# Fitting a nanobody to a MarR repressor

How do we bind a surface where lysines and arginines crowd around nonpolar side chains? Charged groups are comfortable in water and costly to bury, while their greasy neighbours benefit from cover. That is the problem posed by a mostly helical site on the DNA-binding transcriptional repressor MarR from Methanomicrobiales.

Here is the target: MDPHLPDDIPFGAVVSLVSRSKSVFLNNRLRPMGLSAGQFPVLMLLSYEENIMQDRLVRHYRLDKGTIARAVKKLEDGGYIRRITDPANRRAVRLFLTKKGERAIPLLRAINREWEELVRDGLSRDERAALHSLMCRAAENSMAIIAKNGDCGNELR

And here is our starting nanobody: EVQVVESGGGLVQPGGSLRLSCAASGFTFPVDNLVFAWYRQAPGNQHERVAIIFGNNIAEYRDSVKGRFTISRDNAKNTGYLQMNSLKSEDTAVYYCATFDLMDTSEDDAVDYWGQGTQVTVSS

Every structure and every verdict on binding is computed from a modelled interface; none is measured. Numbering is sequential along each chain, with no antibody scheme. We compare each design with the baseline, meaning the best design so far.

## D108->E

D108->E — predicted call: better. This mutation lengthens an acidic side chain in the binder's CDR3 loop by one methylene. The starting nanobody has no reliable placement on the target, and this design has one. Yet E108 makes no consistent contact with the target, so the contacts don't explain the gain. We carry E108 forward.

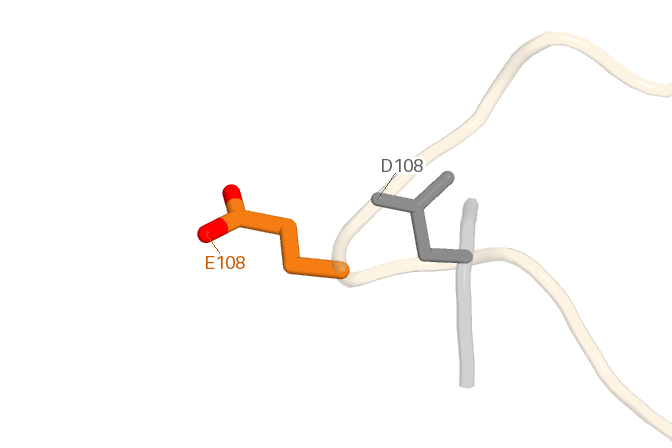
D108->E, with the old binder laid onto the new pose, the old side chain gray and the new one orange; target residues, blue in close-ups, are too distant to draw here. In every panel, a dashed line is a polar contact in that particular model; the text goes by what most predictions agree on, which may be fewer bonds.

## D112->Y

D112->Y versus the baseline: weaker predicted binding. In CDR3, D112 forms a salt bridge with target R103. Tyrosine replaces that negative charge with a bulky neutral ring, and the binder's placement becomes uncertain. Losing the charge pair is the likely cost, and we keep D112.

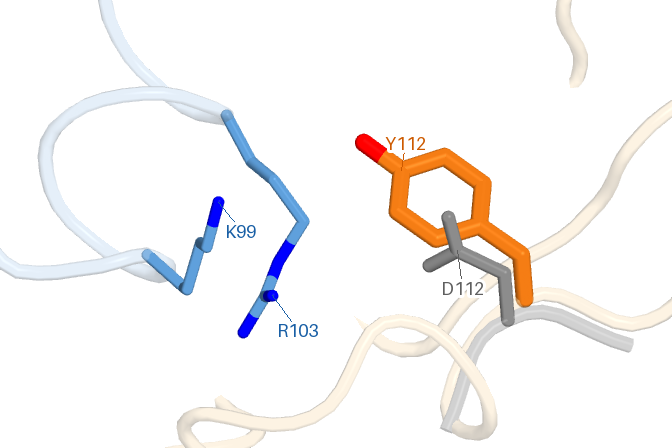
D112->Y, with target K99 and R103.

## I52->V

When introduced into this binder, I52->V is predicted to impair binding. I52, in CDR2, only grazes target P106, but with valine the complex has no dependable arrangement. So light a contact hardly explains the loss; perhaps isoleucine's extra carbon also supports neighbouring binder residues. I52 stays.

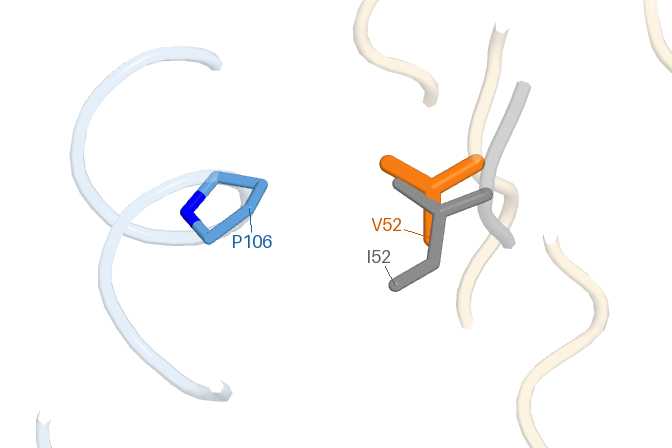
I52->V, with target P106.

## E60->L

E60->L — predicted call: far worse. This CDR2 glutamate does two jobs, lying against target P106 and R109 and forming a salt bridge with target R113. Leucine could in principle supply packing, but it cannot pair with an arginine. That may be why no convincing complex emerges. We keep E60.

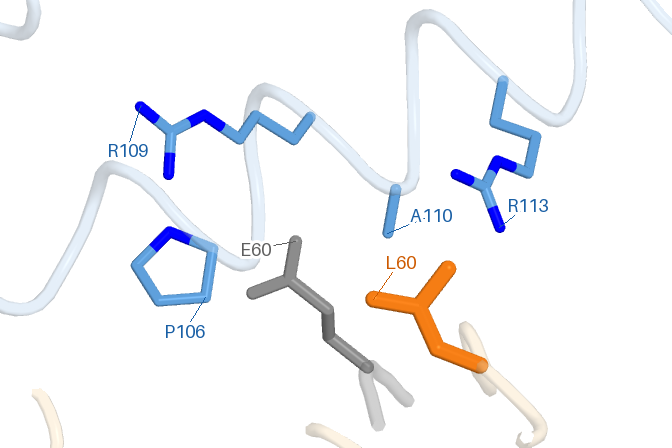
E60->L, with target P106, R109, A110 and R113.

## A110->W

A110->W versus the baseline: far weaker, by prediction. The binder's A110, in CDR3, rests against target K99. With tryptophan there, the nanobody can no longer be placed reliably. A spot that suits a methyl group probably has no room for a double ring, and the baseline stands.

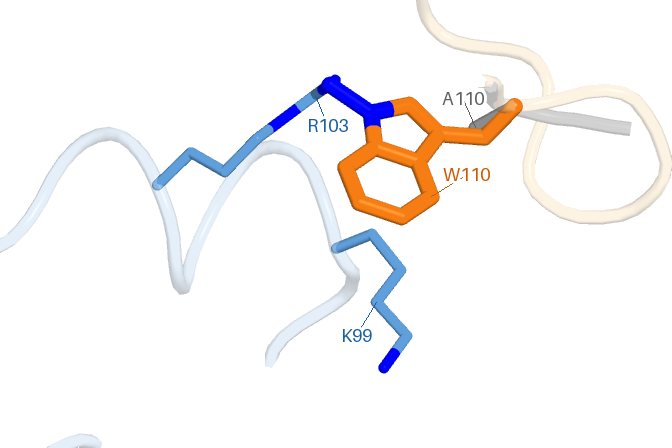
Binder A110->W, with target K99 and R103.

## A110->L

In this binder, A110->L is expected to impair binding severely. Again, alanine's contact with target K99 gives way to an uncertain complex. Leucine is smaller than tryptophan and isn't aromatic, which suggests that even moderate bulk is too much here. We keep alanine.

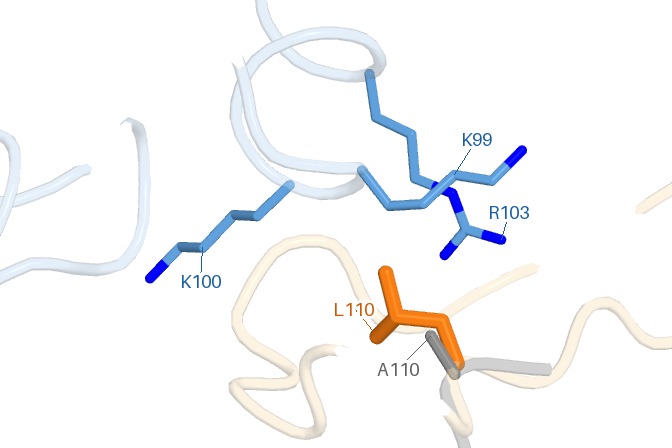
Binder A110->L, with target K99, K100 and R103.

## E60->W

E60->W — computed call: far worse. Tryptophan offers a broad face that can stack on proline or arginine, and the original glutamate touches target P106, R109 and R113. Even so, this design finds no clear position on the target. Extra surface apparently cannot replace the charge and fit of E60, which stays.

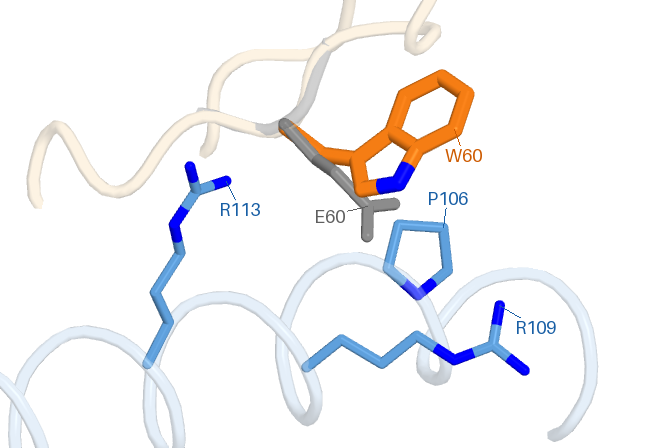
E60->W, with target P106, R109 and R113.

## A110->G

A110->G versus the baseline: weaker in the prediction. Glycine removes the binder's methyl group beside target K99, and the placement becomes doubtful. Lost packing or a floppier CDR3 could be responsible. The penalty is smaller than with leucine or tryptophan, but alanine seems the best size of the four, and we retain it.

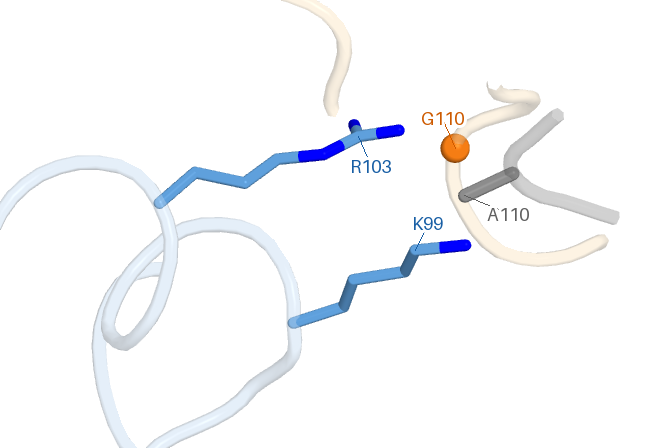
Binder A110->G, with target K99 and R103.

## L102->I

Introducing L102->I has essentially no effect on predicted binding. In CDR3, L102 only brushes target M33, K100, R103 and L107, whereas isoleucine, branching nearer the backbone, settles against M33 and R103.

Elsewhere, binder E60 loses its packing against target R109, binder A110 loses target K99, and binder V111 loses its backbone hydrogen bond to target R103. Gains and losses plausibly cancel, and the baseline keeps leucine.

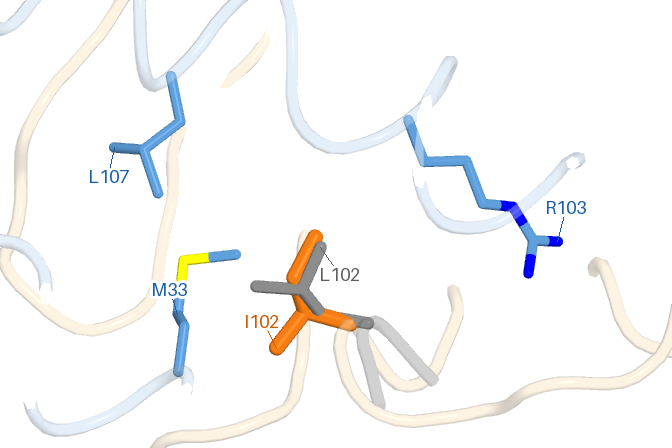
L102->I, with target M33, R103 and L107.

## F100->R

F100->R — predicted call: far worse. F100, in CDR3, lies against target R103, and an aromatic ring is a good partner for arginine's flat, charged end. The mutation puts another positive charge there, and no trustworthy arrangement results. Repulsion and lost packing may both contribute. F100 stays.

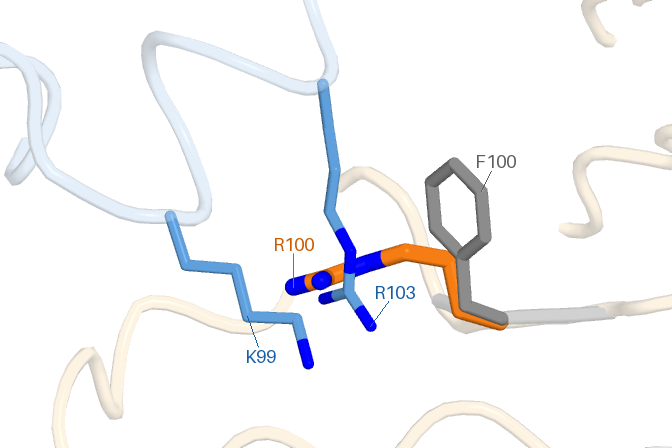
F100->R, with the variant laid onto the earlier design's pose beside target K99 and R103.

## E107->T

E107->T versus the baseline: about equivalent in predicted binding. E107, in CDR3, forms a salt bridge with target R82, touches target T98 and hydrogen bonds to the backbone of target K99. The shorter, neutral threonine keeps only the T98 contact.

Meanwhile, binder M103 loses its packing with target K100, but binder D112 gains a salt bridge to target K99. That new pair may compensate. With no clear advantage, we stay with E107.

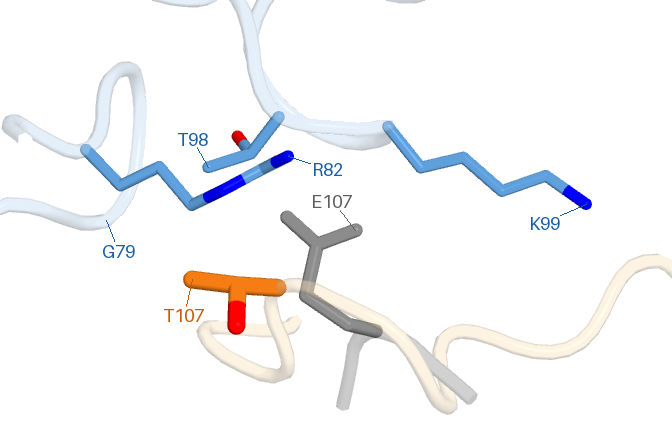
E107->T, with target G79, R82, T98 and K99.

## I52->Y

When introduced into this binder, I52->Y greatly impairs modelled binding. Isoleucine only just reaches target P106, so we might imagine a larger residue closing the gap. Instead, tyrosine leaves the complex poorly defined. Since valine also loses ground, this position seems to need isoleucine's particular shape, and we keep it.

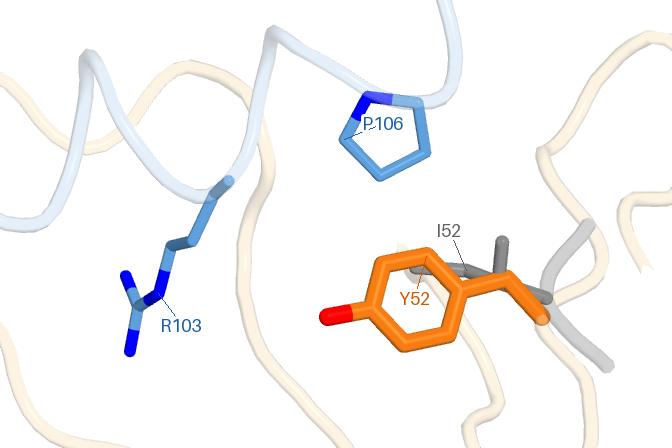
I52->Y, with target R103 and P106.

## E60->V

E60->V — computed call: far worse. Valine is short and uncharged, so it cannot reproduce glutamate's bridge to target R113 and may not reach target P106 and R109. The placement is again unreliable. Nonpolar replacements of three sizes now fare alike, which points to the missing carboxylate. E60 remains.

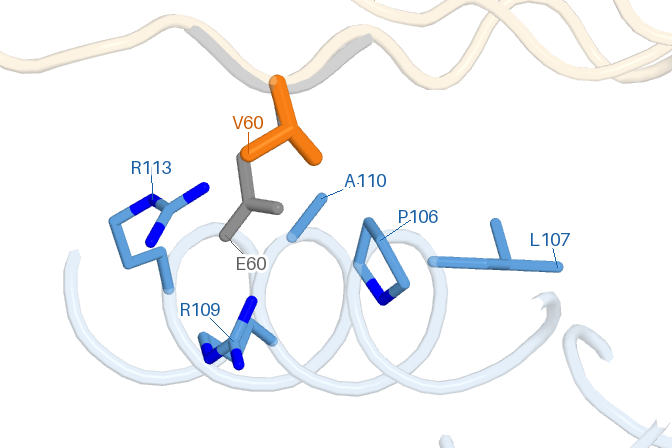
E60->V, with the variant laid onto the earlier design's pose beside target P106, L107, R109, A110 and R113.

## F54->E

F54->E versus the baseline: far weaker expected binding. F54, in CDR2, covers target P106 and L107, and with glutamate the binder has no settled position. The site is positive overall, but this patch is nonpolar. An acid here probably sacrifices packing and sheds water without gaining a partner. We keep F54.

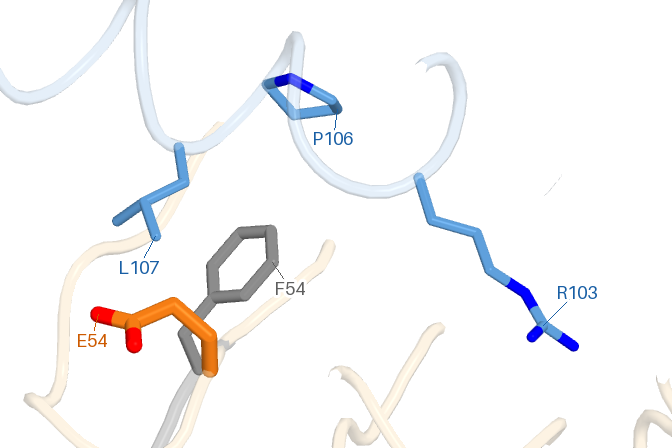
F54->E, with the variant laid onto the earlier design's pose beside target R103, P106 and L107.

## V111->S

In this binder, V111->S is predicted to improve binding. V111, in CDR3, makes a backbone hydrogen bond to target R103. Serine preserves it and adds side-chain hydrogen bonds to target K99 and R103.

Nearby, binder E108 gains a backbone hydrogen bond to target K99, while binder A110 stops packing against that lysine. A small hydroxyl group appears to suit these charged neighbours better than valine's methyl groups do. S111 joins E108 in the baseline.

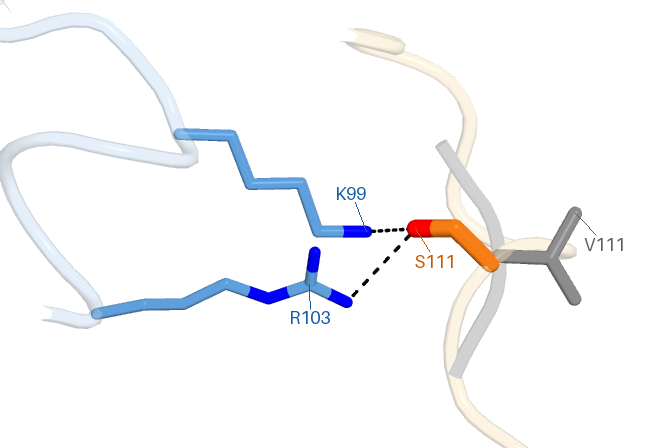
V111->S, with target K99 and R103.

## L102->F

L102->F — predicted call: better. In the current baseline, leucine merely skims target K100, R103 and L107. Phenylalanine sits against target M33, A104 and L107, a nonpolar cluster. CDR2 also gains packing, with binder N56 on target M33 and binder I58 on target R29.

Recall that isoleucine, the same size as leucine, makes little difference in the earlier baseline. The ring's greater reach and surface are therefore a plausible explanation. We carry F102 forward.

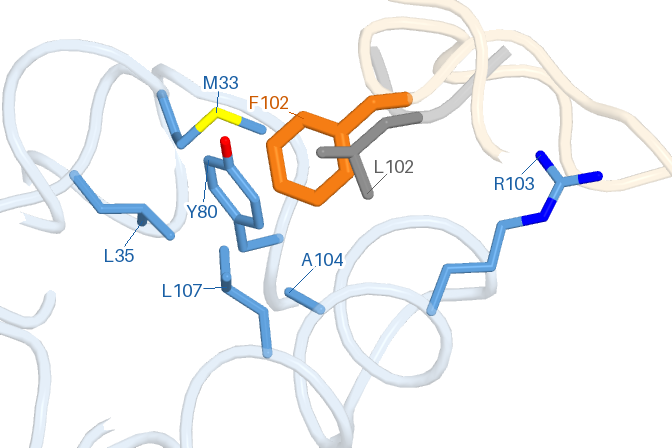
L102->F, with target M33, L35, Y80, R103, A104 and L107.

## E107->D

E107->D versus the baseline: roughly equivalent, by prediction. The shorter acid keeps the salt bridge to target R82, the contact with target T98 and the hydrogen bond to target K99's backbone. It no longer packs against K99, but binder A110 now does, adding a backbone hydrogen bond as well.

Against that, binder F102 loses target L107, binder D104 loses its salt bridge to target R103, and binder S111 loses its hydrogen bond to target K99. The trade looks even, and E107 stays.

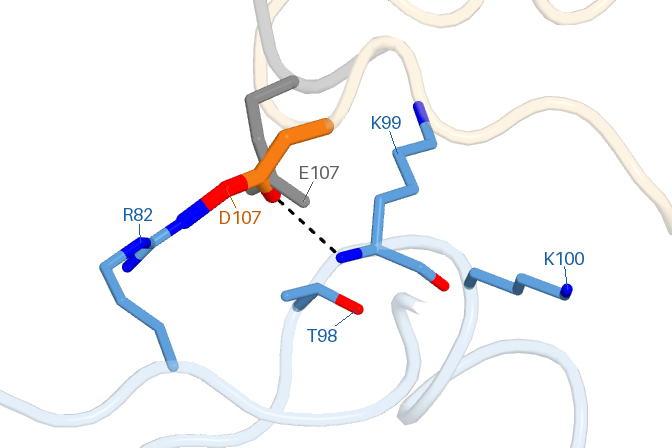
E107->D, with target R82, T98, K99 and K100.

## D108->E, V111->S and L102->F together

The best design overall carries these three mutations: EVQVVESGGGLVQPGGSLRLSCAASGFTFPVDNLVFAWYRQAPGNQHERVAIIFGNNIAEYRDSVKGRFTISRDNAKNTGYLQMNSLKSEDTAVYYCATFDFMDTSEEDASDYWGQGTQVTVSS

Its predicted binding is far better than that of the starting nanobody, although confidence in the modelled interface is only moderate.

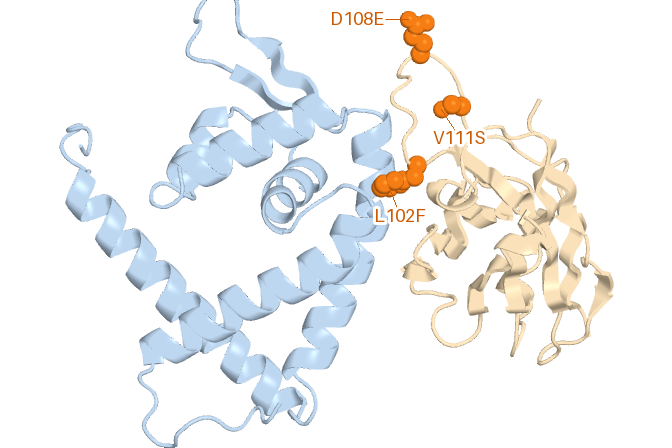
The whole final complex, with the target pale blue, the binder pale orange and the side chains changed by D108->E, L102->F and V111->S as orange spheres.

So what does this target want? The predictions favor aromatic cover on its nonpolar patches: binder F54 over target P106 and L107, and binder F102 against target M33, A104 and L107. They also favor a ring at binder position 100, against target R103.

Around those rings, they favor acids and hydrogen bonding partners. Binder E60 pairs with target R109 and R113, binder D104 and D112 pair with target R103, and binder S111 bonds to target K99 and R103. Binder position 107 is more forgiving, accepting aspartate or threonine, while 108 prefers glutamate to aspartate for reasons the contacts leave open.

Finally, the predictions argue against removing the binder's acids at 60 or 112, swapping its rings for an acid at 54 or a base at 100, and resizing its I52 or A110. They favor matching each side chain to its immediate neighbours in both charge and size.